# Side-chain swaps in a minibinder against a ricin B lectin

The target, a ricin B lectin from Actinomycetes or one domain of it: MGTAAFMLSVAGALTPASAAGADWMFYSGADNLKCLLGSTASNRAWVDTDCGAGAGPLWHWGTESNQWDGHTMKRLVSNANGGCLTTDSGAAQNDVYVAPCGNGRSGQFWTADGKYMQNQNHSYLSFSGVGAAIYTVTTLNENTCKWFDYVV

The 93-residue starting minibinder: MSEDAREIANIADDLKDLAEVMLNPNASEDTRKTVRRLAEKILKDVGAISPEEAEALSRLYAVVIEGAEGLDTEEDLERVRAEYLEALAELAQ

Backbone model:
């Protein structure tokens, strides 16, 4: 047993989310300001009332950015599980979930500078009903696609 | 406000949406707290604006904040709704 045993990592208790920039919450304008949630147990992203507790309502913008259609685009990272908000594409309504953050994934880049959360696949994050898995839509609805961002 | 600051129209739209939430008599206390926090953030980020724009935004903000304090009677709700409609009319100028 070498002296390397002293190299036990105490940093293993820290998560990337606790060491990085500002935390954000995202409130839907559609139904009395329910908030976007991630899960510690699954890849779900949904909207519900659990806006005051834990890592579920907390997100942070990733450091990589793109310019797309006049917008600054960034990955939105869940503090609950460290994955990136991700949309499928190709339909009028597409599944959204949290997946590992990866290079070249246009469905992980969202507008960081507007009242609509649009992705590079030309769709908008939409309120889906309380407790339901969130999705994107290709036709903007000003009521269900409106979001308020808030830095904690 | 940052160099990517929101346009005055976007600020007004945000405050209108928050006012609509507050004019719903079924809004919960948690919703009212959230509205107050969002409205305060929005106005904190307002940049240079004309005196006319500032007055109209102030009226709309006052509606939002009065609603966030709670509207206890039908008379208070109707009064604040009337103030909201006046603020909207002035902003449309």
């Amino acid at each position: 047993m070498g002296t390397a045993a002293f190299m036990l990592s105490v940093a293993g208790a820290l998560t990337p989310a606790s060491a990085a920039g500002a935390d954000w919450m995202f409130y839907s304008g559609a139904d009395n300001l329910k908030c976007l949630l991630g899960s510690t147990a699954s890849n779900r992203a949904w909207v519900d009332t659990d806006c005051g507790a834990g890592a579920g309502p907390l997100w942070h913008w990733g450091t990589e950015s793109n310019q797309w259609d006049g917008h600054t685009m960034k990955r939105l990272v869940s503090n609950a599980n460290g994955g990136c908000l991700t949309t499928d594409s190709g339909a009028a309504q597409n599944d959204v979930y949290v997946a590992p953050c990866g290079n070249g994934r246009s469905g992980q880049f969202w507008t960081a500078d507007g009242k609509y959360m649009q992705n590079q696949n030309h769709s908008y994050l939409s309120f889906s009903g309380v407790g339901a898995a969130i999705y994107t839509v290709t036709t903007l609805n000003e009521n269900t696609c409106k979001w308020f961002d808030y830095v904690v | 406000m940052s160099e990517d600051a929101r346009e005055i129209a976007n600020i007004a739209d945000d405050l209108k949406d928050l006012a609509e939430v507050m004019l719903n008599p079924n809004a919960s206390e948690d919703t009212r707290k959230t509205v107050r926090r969002l409205a305060e953030k929005i106005l904190k980020d307002v940049g240079a604006i004309s005196p006319e724009e500032a007055e109209a935004l102030s009226r709309l903000y006052a509606v939002v904040i009065e609603g966030a304090e709670g509207l206890d009677t039908e008379e208070d709700l109707e009064r604040v709704r009337a103030e909201y409609l006046e603020a909207l009319a002035e902003l449309a100028q």

Two binder helices lie across target strands and loops. Binder Leu18, Thr34 and Leu38 cover a hydrophobic patch of target Tyr27, Leu33, Phe148 and Tyr150, while helix 1 aspartates pair with target Lys115 and Lys146. All structures and outcomes here are computed, so experiments might show different effects. Each mutant is compared with the parent, the best design so far.

## D14F

Binder Asp14 pairs with target Lys146 and rests against Phe148. Phenylalanine brings a large predicted loss. The mutant cannot be placed reliably, perhaps because a bulky ring replaces a useful charge.

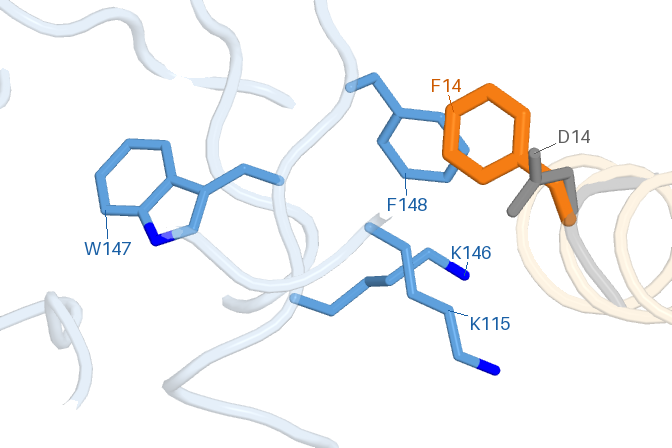
D14F overlaid on the parent's pose near target Lys115, Lys146, Trp147 and Phe148, with the old side chain gray, the new orange and the target blue. Throughout, dashed lines are the polar contacts of just the one model drawn; the description keeps to bonds found in a majority of the models.

## K41Q

Binder Lys41, on helix 2, forms a salt bridge with target Asp149 and leans on Tyr150. The mutant scores above the parent and replaces it. Gln41 keeps the ring contact and hydrogen-bonds to the target backbone at Asp149 and Val151, suggesting that an amide suits this strand. The binder shifts, and its Asp14 trades target Lys146 for Lys115.

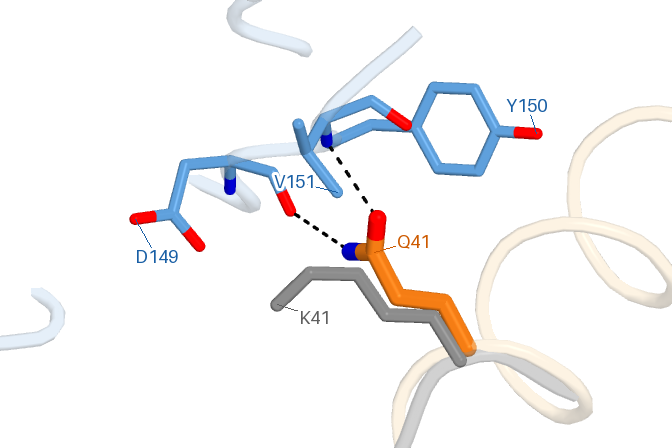
K41Q in the new pose, beside target Asp149, Tyr150 and Val151.

## D14Y

Binder Asp14 now meets target Lys115 and Phe148. Tyrosine underperforms in silico. In a shifted pose it lies against target Lys115 and bonds to its backbone, apparently a poor exchange for the salt bridge.

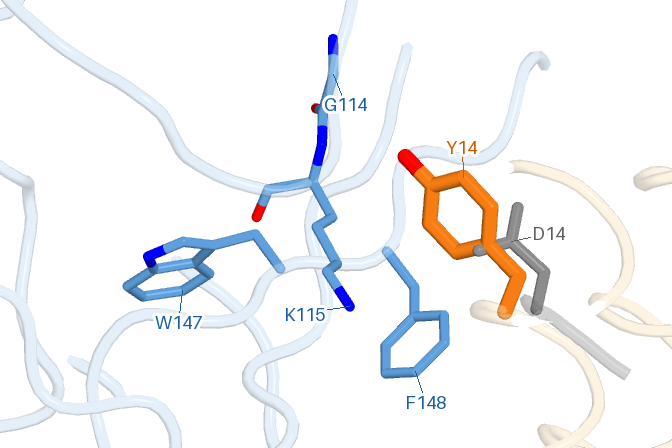
D14Y with target Gly114, Lys115, Trp147 and Phe148.

## D14F and A54G

The same binder aspartate changes along with Ala54, a helix 3 residue with no steady target contact. This mutant scores far below the parent and finds no convincing pose. Given its earlier result, D14F alone could explain that.

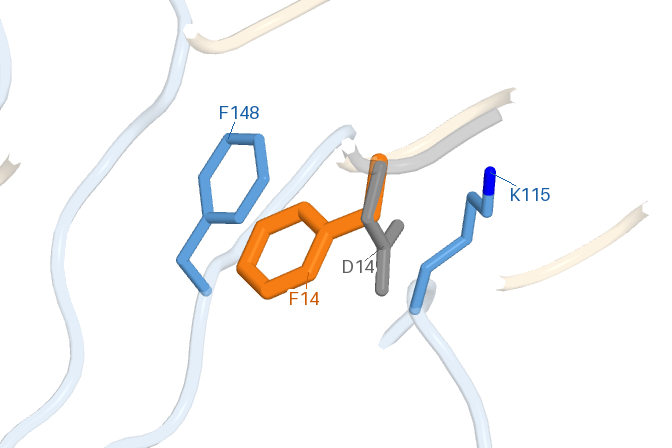
D14F overlaid on the parent's pose, near target Lys115 and Phe148.

## V21M

Binder Val21, on helix 1, touches target Leu33. Methionine is predicted to boost binding and is carried forward. The pose adjusts, and Met21 reaches target Gly29 as well as Leu33, probably because its longer, flexible side chain spans the gap to this loop.

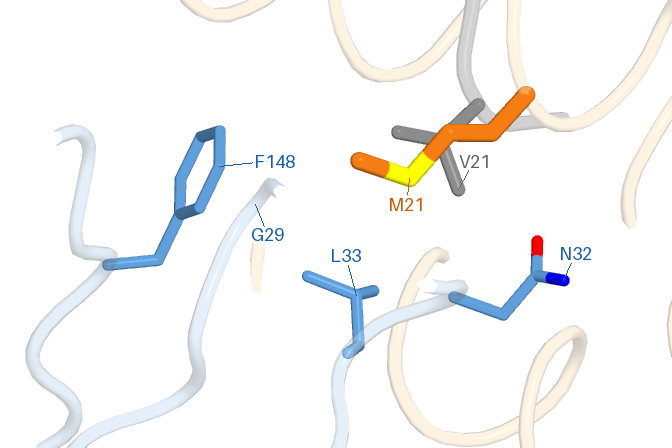
V21M among target Gly29, Asn32, Leu33 and Phe148.

## I11K and D30K

Neither binder Ile11 on helix 1 nor Asp30 on helix 2 has a steady target partner. The pair of swaps gives a predicted gain, and both stay. Lys11 pairs with target Asp149, and Lys30 bonds to the backbone of target Thr49. As the binder resettles, its Glu3, Arg6 and Asn10 gain hydrogen bonds to target Thr72, Gly70 and Asp113, respectively. The broader polar interface probably helps, though neither swap can be credited alone.

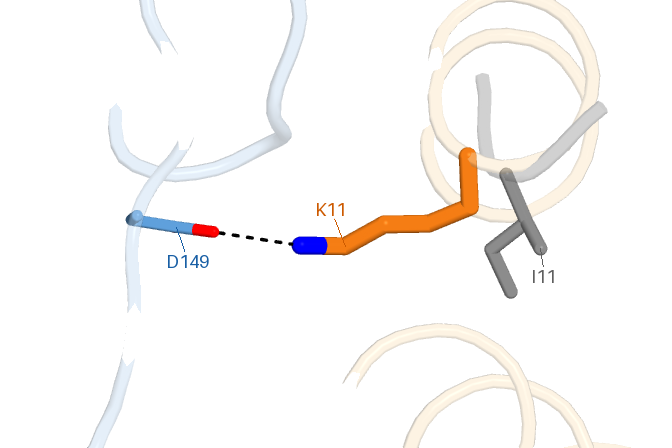
I11K in the new pose, with target Asp149.

## N10K and L18F

Binder Asn10 hydrogen-bonds to the target backbone at Asp113 and Gly114, while binder Leu18 sits on target Phe148. Together the swaps are predicted to diminish binding. Phe18 keeps the same partner, but Lys10 bonds to the backbone of target Ala112 and pairs with Asp149. In the altered pose, binder Lys11 loses its salt bridge, and Glu3 and Arg6 lose hydrogen bonds. The adjacent lysines may compete for one carboxylate.

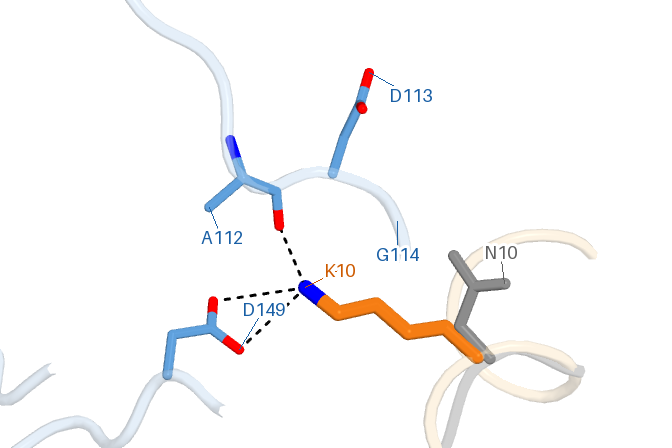
N10K in the new pose, with target Ala112, Asp113, Gly114 and Asp149.

## T34F

Binder Thr34, on helix 2, nestles against target Tyr27 and Leu33. The predicted loss is large. Phe34 only grazes target Tyr27, and binder Arg37 loses its hydrogen bond to that tyrosine. The ring seems too big for this spot.

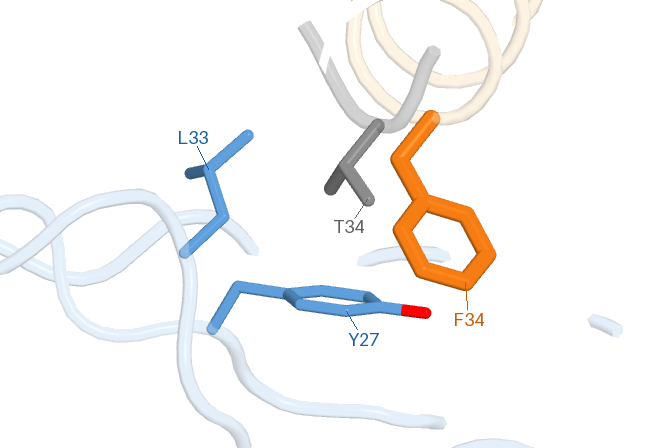
T34F beside target Tyr27 and Leu33.

## E3D, E7W and L38K

Binder Glu3, in the N-terminal loop, bonds to target Thr72, and Glu7 on helix 1 brushes target Asp113. Binder Leu38 sits amid target Tyr27, Leu33, Phe148 and Tyr150. The mutant badly underperforms in silico, with no dependable pose. Burying a lysine in the hydrophobic patch is the likeliest cause, although that swap is not isolated.

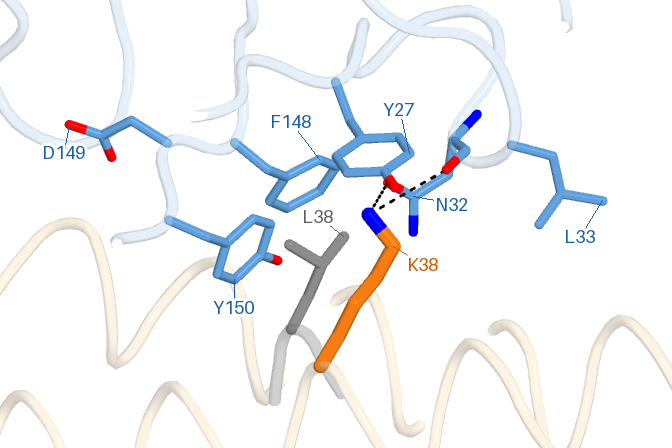
L38K with target Tyr27, Asn32, Leu33, Phe148, Asp149 and Tyr150.

## R6D, E7K and V35D

Binder Arg6 bonds to the backbone of target Gly70 and lies against His71. Binder Glu7 and Val35 lightly touch target Asp113 and Leu33, respectively. The combination scores far below the parent, and its placement is uncertain. Either the charge reversals on helix 1 or a carboxylate beside the hydrophobic patch could be responsible.

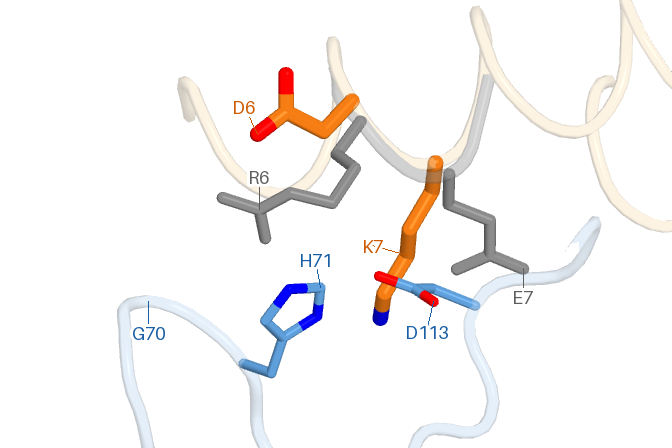
R6D and E7K overlaid on the parent's pose, near target Gly70, His71 and Asp113.

## M21V

Binder Met21 rests on target Leu33. Returning to valine is predicted to diminish binding sharply. Val21 merely skims target Asn32, and the distant binder Glu3 and Arg6 lose hydrogen bonds. Methionine's reach may help seat the whole helix.

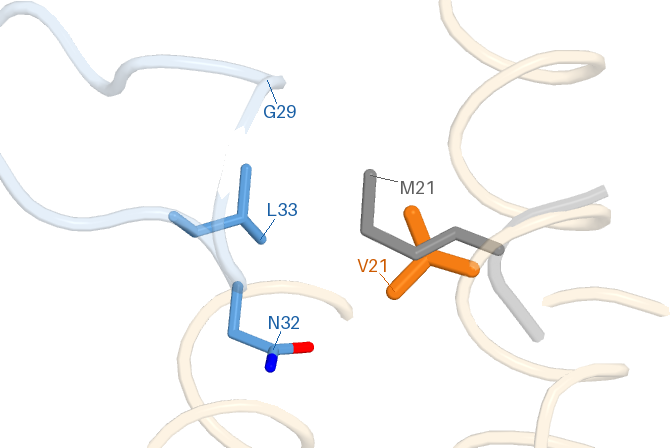
M21V near target Gly29, Asn32 and Leu33.

## E3Q

Binder Glu3 hydrogen-bonds to both backbone and side chain of target Thr72. Glutamine scores about level with the parent, which is kept. Gln3 has no lasting contact, while binder Thr31 gains a bond to the backbone of target Asn32. The lost bonds may be worth little, or the new one may compensate.

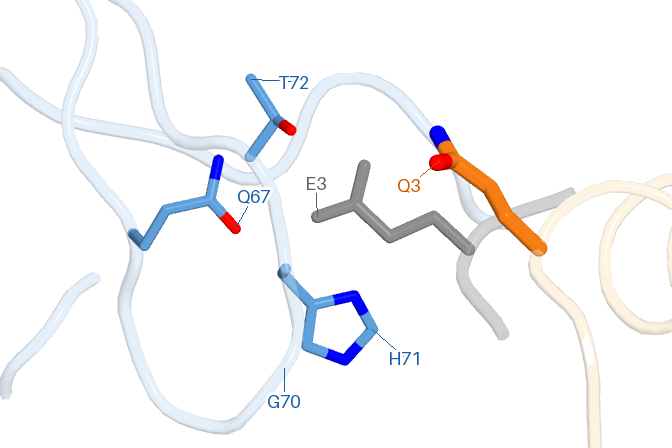
E3Q with target Gln67, Gly70, His71 and Thr72.

## E3H and Q41L

Here binder Glu3, the partner of target Thr72, changes with Gln41, which touches target Tyr150 and Val151 and bonds to the latter's backbone. A large predicted loss follows. His3 makes no steady contact, Leu41 retains only target Tyr150, and binder Arg6 and Arg37 lose hydrogen bonds. Since position 3 tolerates glutamine, suspicion falls on leucine's nonpolar side chain, though histidine may contribute.

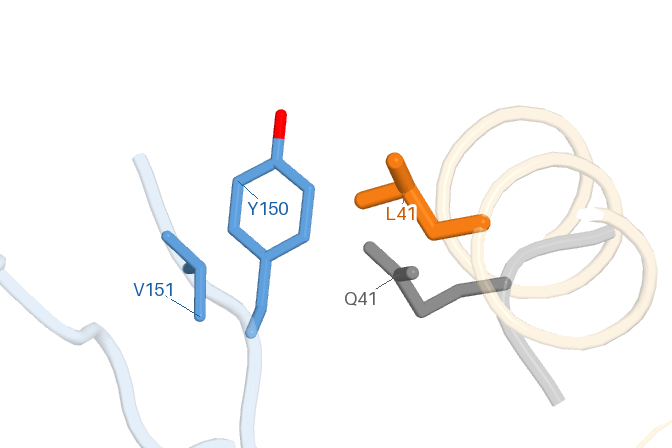
Q41L beside target Tyr150 and Val151.

## E3D and Q41R

The same binder residues, bonded to target Thr72 and Val151, now become aspartate and arginine. The mutant scores below the parent. Asp3 barely reaches target Gly70, and Arg41 touches target Tyr150 and Val151 without the backbone bond. An amide again seems the better fit at 41, with the same caveat about position 3.

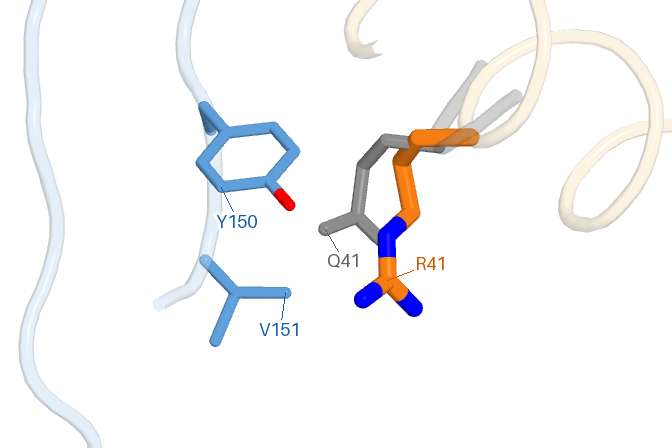
Q41R beside target Tyr150 and Val151.

## K11T

Binder Lys11 forms a salt bridge with target Asp149. Threonine underperforms in silico. It finds no stable partner, the pose moves, and binder Glu3, Arg6 and Asn10 lose the bonds that arrived with I11K and D30K. The salt bridge therefore appears to hold this end of helix 1 in place.

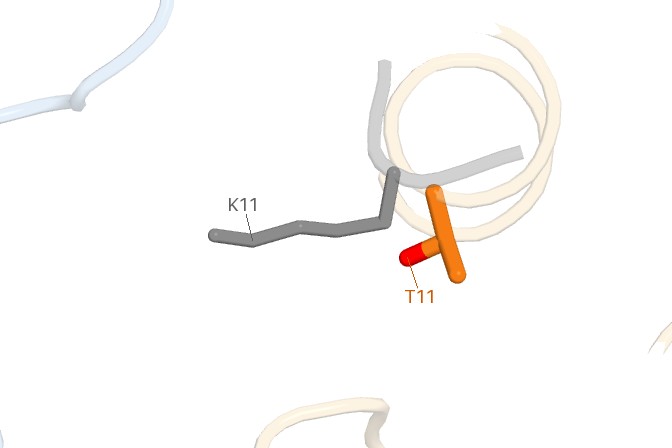
K11T in the new pose, with no target residue close enough to draw.

## E7L, T34I and L38V

Binder Glu7 grazes target Asp113, Thr34 contacts target Tyr27 and Leu33, and Leu38 touches those two plus target Phe148 and Tyr150. The mutant outperforms the parent in silico and takes its place. Leu7 remains marginal, Ile34 keeps threonine's partners, and Val38 meets target Tyr27 and Phe148 in a shifted pose. A greasier residue at 34 and a smaller one at 38 may seat helix 2 more snugly, but the contacts do not clearly explain the gain or single out a swap.

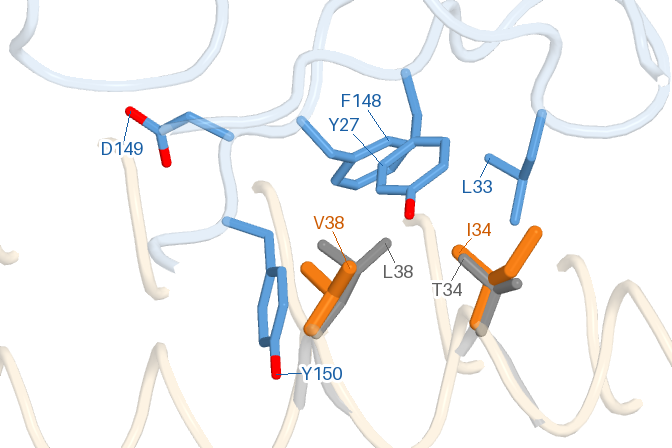
L38V and T34I in the new pose, with target Tyr27, Leu33, Phe148, Asp149 and Tyr150.

## The design with E7L, I11K, V21M, D30K, T34I, L38V and K41Q

The best design overall scores far above the start and has a confidently predicted interface.

Its sequence: MSEDARLIANKADDLKDLAEMMLNPNASEKTRKIVRRVAEQILKDVGAISPEEAEALSRLYAVVIEGAEGLDTEEDLERVRAEYLEALAELAQ

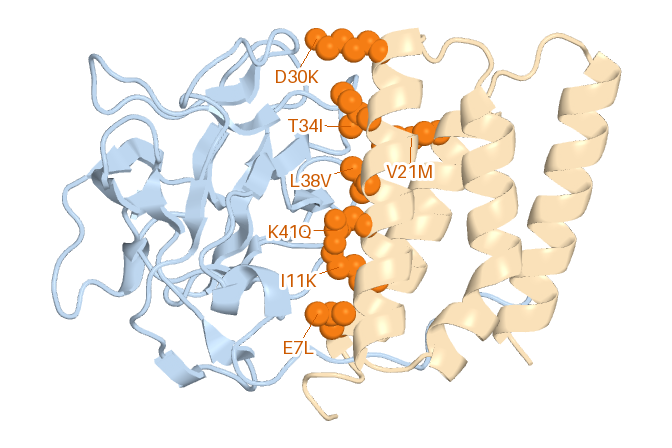
The final complex, with the target pale blue, the binder pale orange and side chains that differ from the start as orange spheres.

## What this target wants

The predictions favor aliphatic side chains over the target's Tyr27, Leu33 and Phe148: leucine at binder position 18, a long methionine at 21, and isoleucine with valine at 34 and 38, a pairing tested only alongside E7L.

Around that core, they favor complementary charge. Binder Asp13, Asp14 and Asp17 face target Lys115 and Lys146, while binder Lys11 pairs with target Asp149. Binder Arg6, Asn10 and Lys30 offer hydrogen bonds to target loop backbones, and Arg37 to target Tyr27. Glutamine fares best at binder position 41, although in the final pose it lies against target Tyr150 and Val151 without its earlier backbone bond.

The swaps to avoid are aromatic rings at binder positions 14 and 34, and shorter side chains at 11 and 21. With less certainty, because the swaps came in groups, the predictions also argue against charges at 35 or 38 and a second lysine at 10.